# Side-chain changes in a minibinder against a YdaS family protein

The target was a YdaS family helix-turn-helix protein from Paraburkholderia.

Target sequence: MPKKTTRATDDDVQAGHAELRRAIILCGSRTELARRISVYRPCSAARIQQWQTRHMPVPPEFAPFISAAVSGRVTVDALCPDYGGWTLLREQFEIQDLNRESADA

Starting binder: QYAQPGKNYIYVITKLDKKGKKYRLQAIDKKTGKVVAKKEVKVDSKDPVEPRFLLVLKDSAIFVLEDPKTNETYPFKMDKDGNVKKGKPFKYNQ

Structure prediction before any mutation:
Amino acid sequence: MPKKTTRATDDDVQAGHAELRRAIILCGSRTELARRISVYRPCSAARIQQWQTRHMPVPPEFAPFISAAVSGRVTVDALCPDYGGWTLLREQFEIQDLNRESADA
Amino acid sequence: QYAQPGKNYIYVITKLDKKGKKYRLQAIDKKTGKVVAKKEVKVDSKDPVEPRFLLVLKDSAIFVLEDPKTNETYPFKMDKDGNVKKGKPFKYNQ
Repeated sequence: MPKKTTRATDDDVQAGHAELRRAIILCGSRTELARRISVYRPCSAARIQQWQTRHMPVPPEFAPFISAAVSGRVTVDALCPDYGGWTLLREQFEIQDLNRESADA
Repeated sequence: QYAQPGKNYIYVITKLDKKGKKYRLQAIDKKTGKVVAKKEVKVDSKDPVEPRFLLVLKDSAIFVLEDPKTNETYPFKMDKDGNVKKGKPFKYNQ
């Protein structure tokens, strides 16, 4: 059951989850996605599954790592359309792309 | 206290005070281990702030600090030369 404190619509959460599912498919499994995220921040397959089963918005602090796990093939904007900070950060710092730089080439 | 790697640098944010209002932002060259950028920032917030995430981009990093009570967000951007721009605080969907 989602909490009342989010401004996310059900459509926003569903859209973000569609992109999360695409990231899982690109990695091959939730376990492999979790492994790639864990290069940057501890994340279990169970945590990813909780977002999906509990209809939780993808947390914005994990979106850059999910995007990096698939070489930017999904974006932070698509994963977390409910986080208004993406637009505000891009505008005030004059950045076009918030894709995370990979730690490796 | 919190670090994230990029291709050429490791970006680090360190809490400097018990009040959670002063932080050090650093960039460390991965090849040499040397600190190549360092800046102290003061956050004008009512409550202590905490790092929420650190966005490592191609030539810069955005340090996102947040008041956990109000969700007011205090962003800072360090460019490749180590200059830090203080962003405008904002609130979002909470």

All structures and outcomes here were computed, by predicting each complex and scoring its interface, and none was measured.

## Gly6Lys

The first variant carried Gly6Lys in a binder loop and scored below its parent, the starting design. Glycine had only grazed target Glu101, Ser102 and Ala103, and lysine found no stable partner. Nearby, binder Gln4 lost its hydrogen bond to the backbone of target Tyr40, and binder Pro5 let go of target Arg100 and Ala103. A side chain here may disturb the preceding strand.

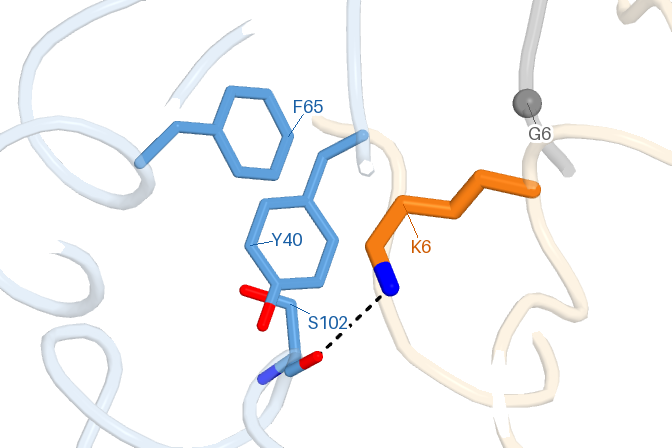
Gly6Lys, with the old side chain in gray, the new one in orange and target Tyr40, Phe65 and Ser102 in blue. Throughout, dashed lines are the polar contacts of just the one model drawn; the description keeps to bonds found in a majority of the models.

## Leu57Ile and Phe90Ile

Pairing Leu57Ile with Phe90Ile gave a variant that scored below the parent. Both positions kept their target partners: Ile95 and Leu98 for 57, and Gly85, Leu88 and Leu89 for 90. Binder Lys7, however, lost its contacts with target Glu101 and Ser102. Neither change can be blamed individually.

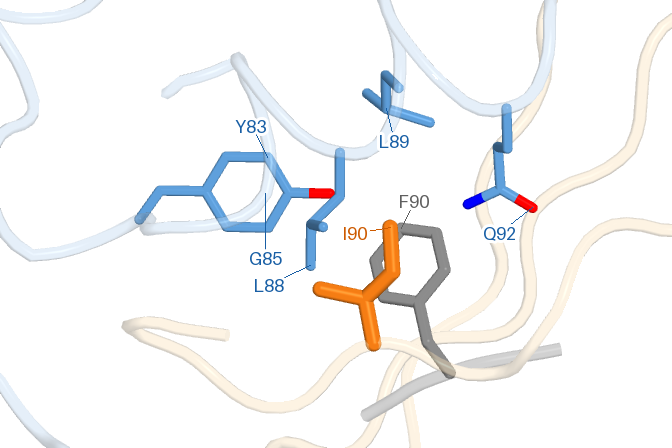
Phe90Ile beside target Gly85, Leu88 and Leu89.

## Leu57His

On its own, Leu57His in strand 5 scored below the parent. Histidine still lay against target Ile95 and Leu98 and added a hydrogen bond to Asp97. Meanwhile, binder Pro5 and Lys7 lost backbone hydrogen bonds to target Arg100 and Glu101, which may have outweighed the local gain.

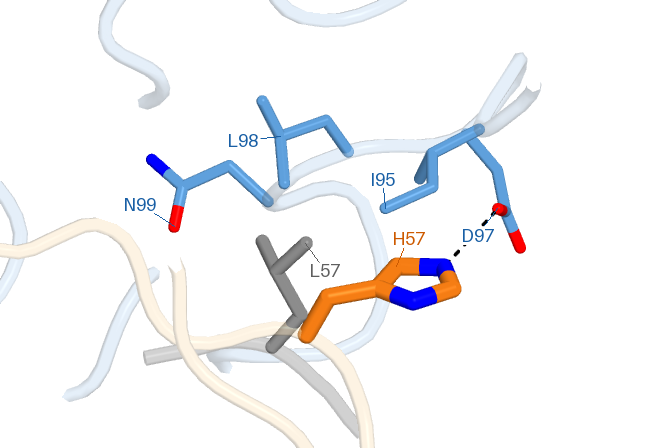
Leu57His with target Ile95, Asp97 and Leu98.

## Leu57Asp and Asn93Phe

The variant with Leu57Asp and Asn93Phe scored far below the parent. Aspartate kept target Ile95 but lost Leu98, and several contacts from the binder's first strand disappeared. Position 93 went from brushing target Asp82 to brushing the target's N-terminal region. A carboxylate beside a hydrophobic patch is a plausible cost, although it was not tested alone.

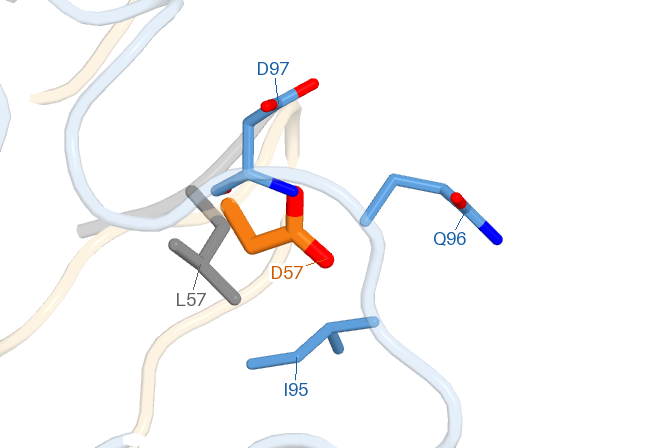
Leu57Asp near target Ile95, Gln96 and Asp97.

## Gly6Trp, Lys58Arg, Lys85Tyr and Gln94Thr

Together, Gly6Trp, Lys58Arg, Lys85Tyr and Gln94Thr scored below the parent. Tryptophan reached target Ala68 and Glu101, but binder Gln4 lost target Tyr40 and Phe65. Binder Lys85 had hydrogen-bonded to the backbone of target Gln92 and rested on Phe93, whereas tyrosine only skimmed that ring. Positions 58 and 94 had little or no contact either way.

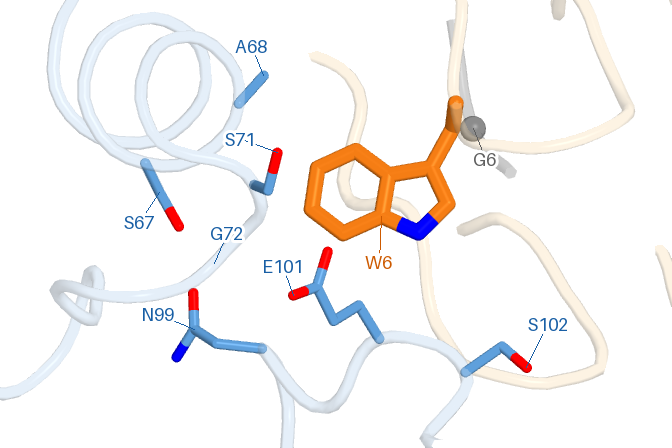
Gly6Trp among target Ala68, Glu101 and Ser102.

## Gln4Leu, Arg52Ser, Leu54Ile and Leu57His

Combining Gln4Leu, Arg52Ser, Leu54Ile and Leu57His produced a variant that scored above the parent, and all four changes were carried forward. The binder shifted on the target. Position 4 gave up hydrogen bonds to target Tyr40 and Arg100, and its leucine settled against Pro64, Phe65 and Ala68, a nonpolar helical surface that should suit it. Binder Tyr2, Ala3 and Pro5 gained packing too.

Position 52 traded a salt bridge with target Glu61 for a backbone hydrogen bond to Arg41. Binder Ile54 made only glancing contact, and His57 lay against target Ile95 and Asp97. Since Leu57His alone had scored below its parent, the gain probably came from the other changes or from the combination.

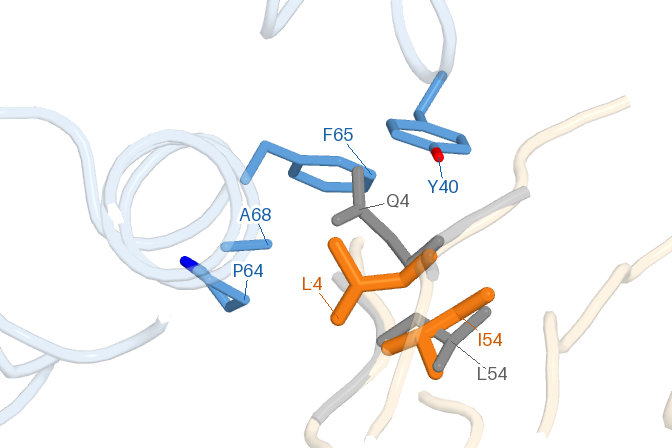
Gln4Leu and Leu54Ile with target Tyr40, Pro64, Phe65 and Ala68, the old binder overlaid on the new pose.

## Phe53Tyr and Glu66Leu

With Phe53Tyr and Glu66Leu, the variant scored above the parent and replaced it. The ring at 53 stayed among target Glu61, Pro64, Tyr83, Trp86 and Leu89, now with a hydrogen bond to Tyr83. Binder Tyr92 also gained packing on target Pro60 and a hydrogen bond to Glu61. Position 66 had no lasting target contact before or after, so the added hydroxyl is the likelier explanation, though it was not isolated.

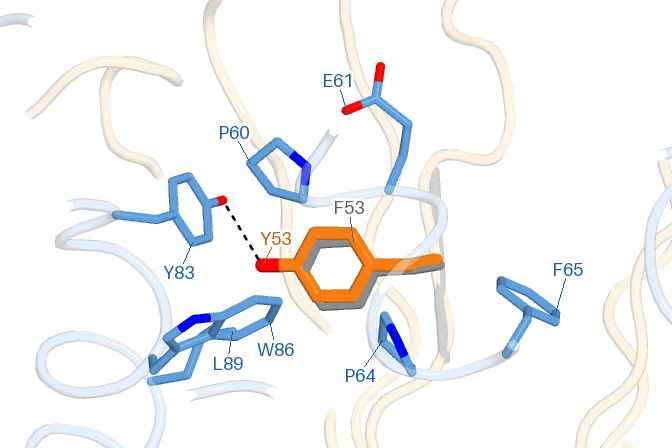
Phe53Tyr surrounded by target Glu61, Pro64, Tyr83, Trp86 and Leu89.

## Lys77Arg and Tyr92Phe

Lys77Arg with Tyr92Phe scored about level with the parent, which was retained. Arginine leaned on target Phe93 as lysine had. Phenylalanine at 92 lost target Pro60 and the hydrogen bond to Glu61, but kept Tyr83 and picked up Gly84 and Gly85. The new packing may have offset those losses.

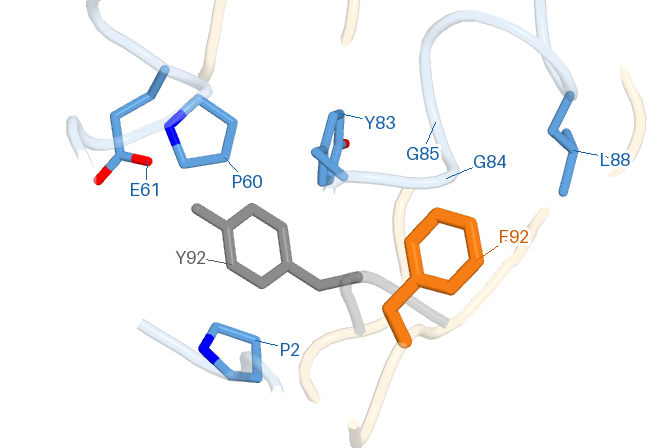
Tyr92Phe near target Pro60, Glu61, Tyr83, Gly84 and Gly85.

## Ala3Ile and Lys88Pro

The Ala3Ile and Lys88Pro variant scored below the parent. Both positions kept their backbone hydrogen bonds, to target Tyr40 and Gln92 respectively, and proline added packing on Gln92. Despite some gains elsewhere, binder Leu4 and Pro5 both came away from target Ala68, suggesting that the first strand sat less well.

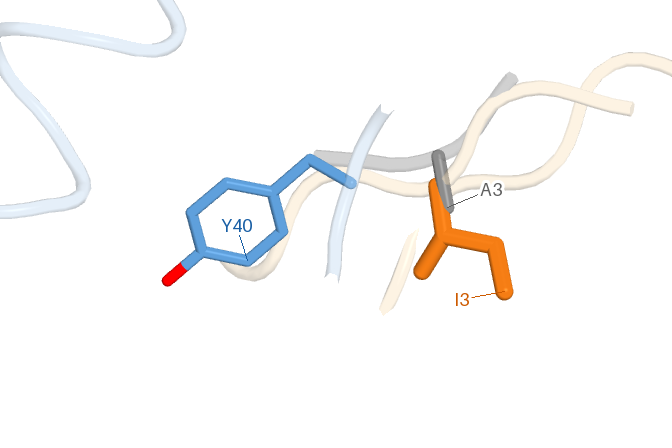
Ala3Ile next to target Tyr40.

## Leu4Lys and Tyr92Ile

Leu4Lys plus Tyr92Ile scored far below the parent. Lysine touched the same target residues as leucine (Pro64, Phe65 and Ala68) but brought a charge to that nonpolar surface. Isoleucine at 92 lay against target Tyr83 and Gly84, giving up Pro60 and the hydrogen bond to Glu61. Either change could have contributed, since keeping the same neighbors does not guarantee compatible chemistry.

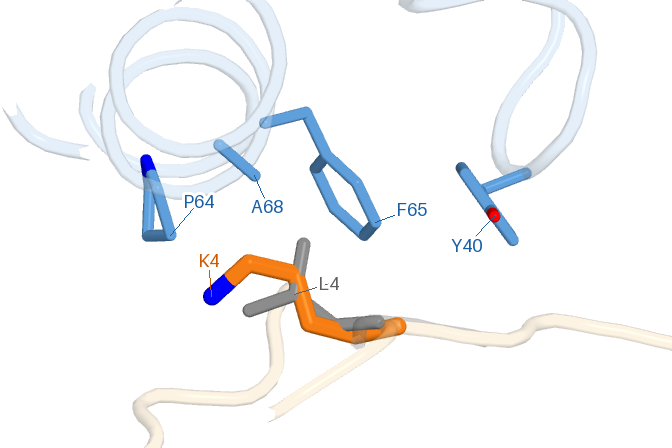
Leu4Lys against target Tyr40, Pro64, Phe65 and Ala68.

## Tyr53His

The single change Tyr53His scored far below the parent. Histidine still reached target Glu61, Pro64 and Tyr83, but lost Trp86, Leu89 and the hydrogen bond to Tyr83. The bond from binder Tyr92 to target Glu61 went as well. This site appears to need a large aromatic ring, with imidazole too small and polar to fill it.

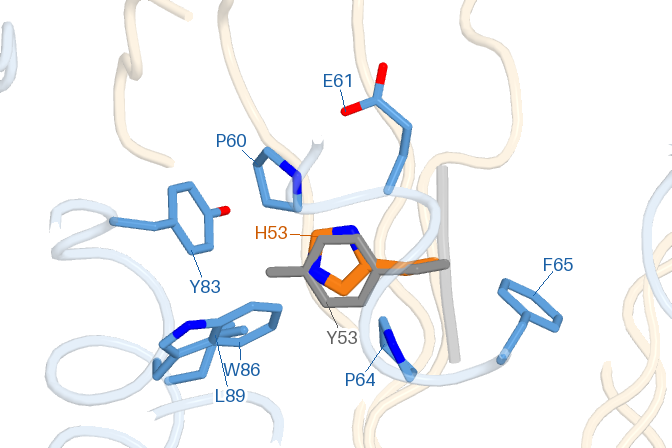
Tyr53His with target Glu61, Pro64, Tyr83, Trp86 and Leu89.

## Pro5Leu, His57Leu, Lys58Tyr and Gly87His

A variant carrying Pro5Leu, His57Leu, Lys58Tyr and Gly87His scored far below the parent. It could not be placed reliably on the target, so there were no new contacts to interpret. In the parent, position 5 had rested on target Tyr40 and Ala68, 57 on Ile95 and Leu98, and 58 on Glu101, while 87 hardly reached the target. Replacing proline and glycine can alter backbone shape, but the cause stayed unresolved.

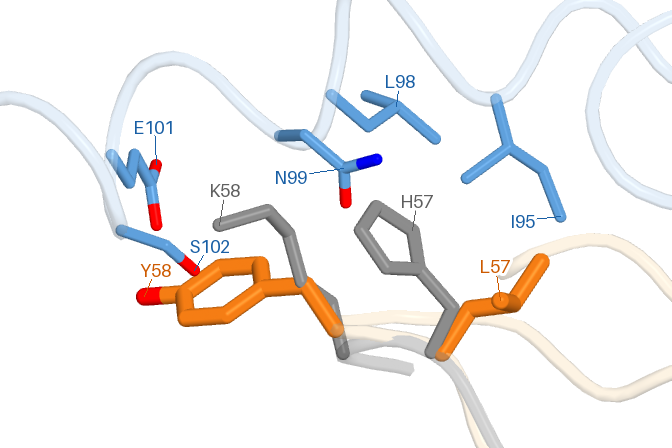
His57Leu and Lys58Tyr overlaid on the parent's pose, with target Ile95, Leu98 and Glu101.

## Leu55Ile

Leu55Ile, in strand 5, scored above the parent and was carried forward. Leucine had contacted target Val76 and Trp86; isoleucine kept Trp86 and exchanged Val76 for Pro64 and Leu98. Hydrogen bonds also formed from binder Tyr2 to target Arg41 and from the backbone of binder Pro5 to target Arg100. The two side chains are isomers, so the benefit probably lay in shape, with branching nearer the backbone fitting this site better.

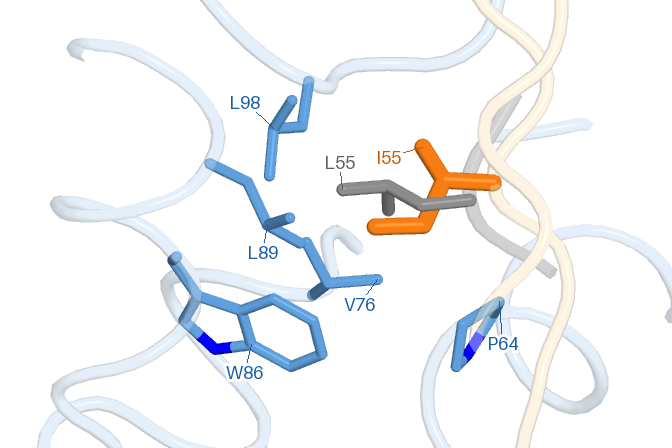
Leu55Ile among target Pro64, Val76, Trp86 and Leu98.

## Lys77Leu

In strand 7, Lys77Leu scored far below the parent. Lysine had spanned target Phe93 and Ile95, whereas leucine reached only Phe93. The newly gained hydrogen bonds to target Arg41 and Arg100 also vanished, although contacts appeared at Asn99 and Glu101. Given that arginine was tolerated in an earlier pair, length or positive charge may matter more here than hydrophobicity.

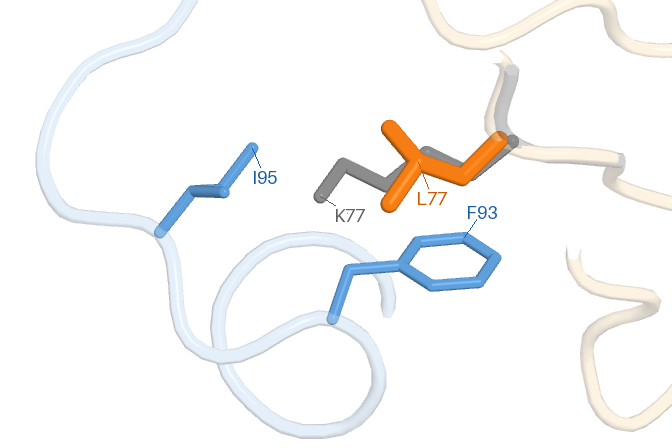
Lys77Leu beside target Phe93 and Ile95.

## Lys77Leu and Tyr92Ser

When Lys77Leu came with Tyr92Ser, the variant scored below the parent. Leucine again missed target Ile95, and the small serine kept Tyr83 while losing Pro60 and Glu61. The contacts did not explain why the drop was smaller than with Lys77Leu alone.

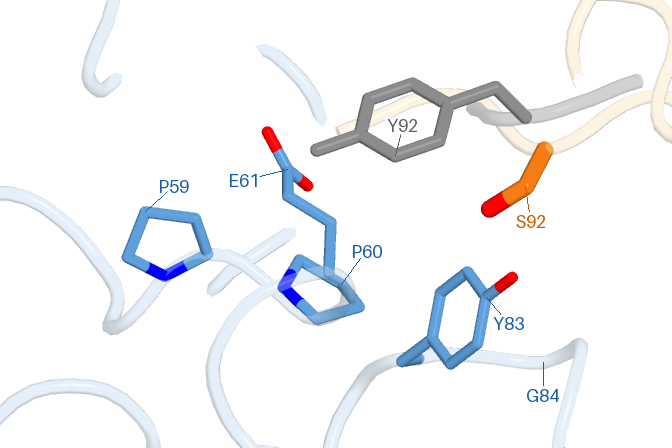
Tyr92Ser near target Pro60, Glu61 and Tyr83.

## Lys7Val, Ile55Leu, Lys58Met and Lys88Arg

The set Lys7Val, Ile55Leu, Lys58Met and Lys88Arg scored below the parent. Leucine at 55 returned to target Val76 and Trp86, leaving Pro64 and Leu98. Positions 7 and 58 lost target Ala105 and Glu101 respectively, while 88 kept its backbone bond to Gln92. This agreed with the earlier preference for isoleucine, though the loop changes may also have counted.

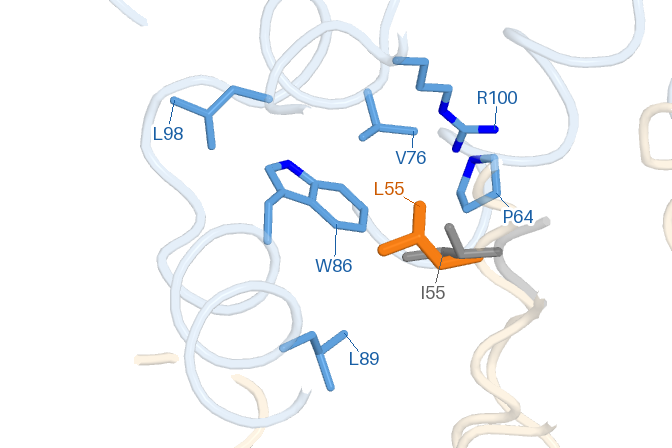
Ile55Leu with target Pro64, Val76, Trp86 and Leu98.

## Tyr2Arg, Tyr53Gly, Ile55Leu and Phe90Lys

With Tyr2Arg, Tyr53Gly, Ile55Leu and Phe90Lys, the variant scored far below the parent. No dependable arrangement of the complex emerged. The changes removed rings that had covered target Arg41, the site around Tyr83 and Trp86, and the Leu88 and Leu89 surface. Losing so much packing is a likely cause, but the individual shares are unknown.

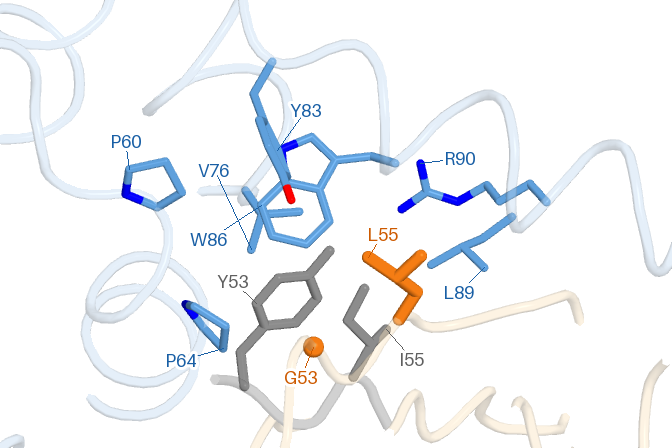
Ile55Leu and Tyr53Gly with target Pro64, Tyr83, Trp86 and Leu89.

## Lys7Gln, Phe90Met, Tyr92Phe and Gln94Arg

Lys7Gln, Phe90Met, Tyr92Phe and Gln94Arg together scored about the same as the parent and were not kept. Methionine held target Leu88 and Leu89, while phenylalanine at 92 left Pro60 and Glu61 to cover Tyr83, Gly84, Gly85 and Leu88. Position 7 lost target Ala105, and 94 exchanged a backbone bond with target Gly84 for a bond to the backbone of target Val58. These loops seemed to allow alternative contacts.

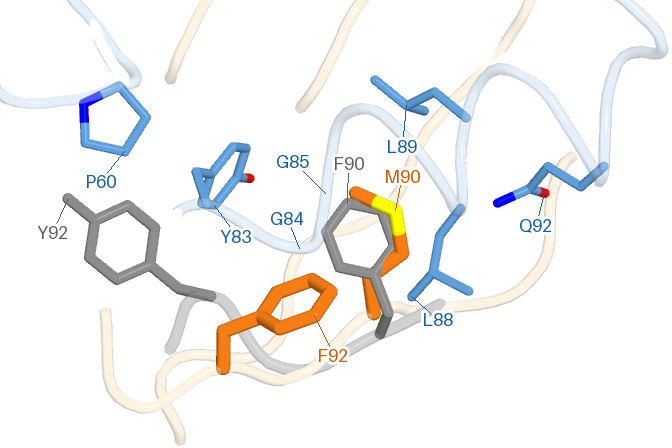
Phe90Met and Tyr92Phe along target Tyr83, Gly84, Gly85, Leu88 and Leu89.

## What this target wants from a binder

The best design was the Leu55Ile variant, which also carried Gln4Leu, Arg52Ser, Phe53Tyr, Leu54Ile, Leu57His and Glu66Leu. It scored far above the starting binder, with a confidently predicted interface.

Final binder: QYALPGKNYIYVITKLDKKGKKYRLQAIDKKTGKVVAKKEVKVDSKDPVEPSYIIVHKDSAIFVLLDPKTNETYPFKMDKDGNVKKGKPFKYNQ

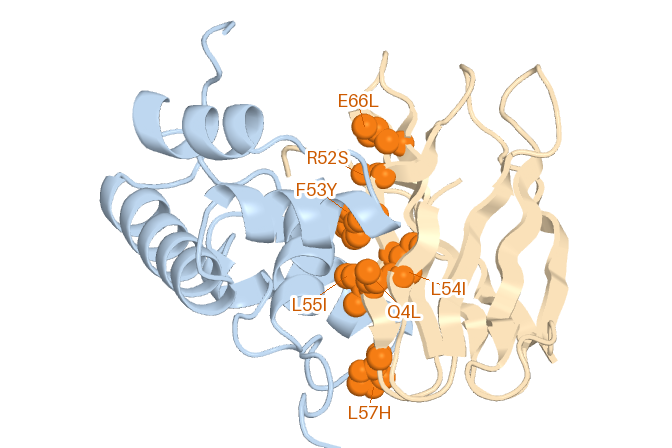
The final complex, with the target in pale blue, the binder in pale orange and side chains that differ from the start as orange spheres.

The predictions favor a well-fitted hydrophobic center. The clearest evidence came from single changes: tyrosine over histidine at binder position 53, against target Tyr83, Trp86 and Leu89; isoleucine over leucine at 55, against target Pro64, Trp86 and Leu98; and lysine over leucine at 77, across target Phe93 and Ile95.

Combined changes suggested, less firmly, a nonpolar residue at binder position 4 for target Pro64, Phe65 and Ala68, a sizeable hydrophobic one at 90 for target Leu88 and Leu89, and an aromatic ring at 92 beside target Tyr83. Hydrogen bonds to target Arg41, Glu61, Gln92, Asp97 and Arg100 accompanied this packing.

The predictions argue against shrinking binder position 53 or putting a large side chain in place of Gly6. Charges at 4, 57 and 90 also look risky, although each was tried only alongside other changes.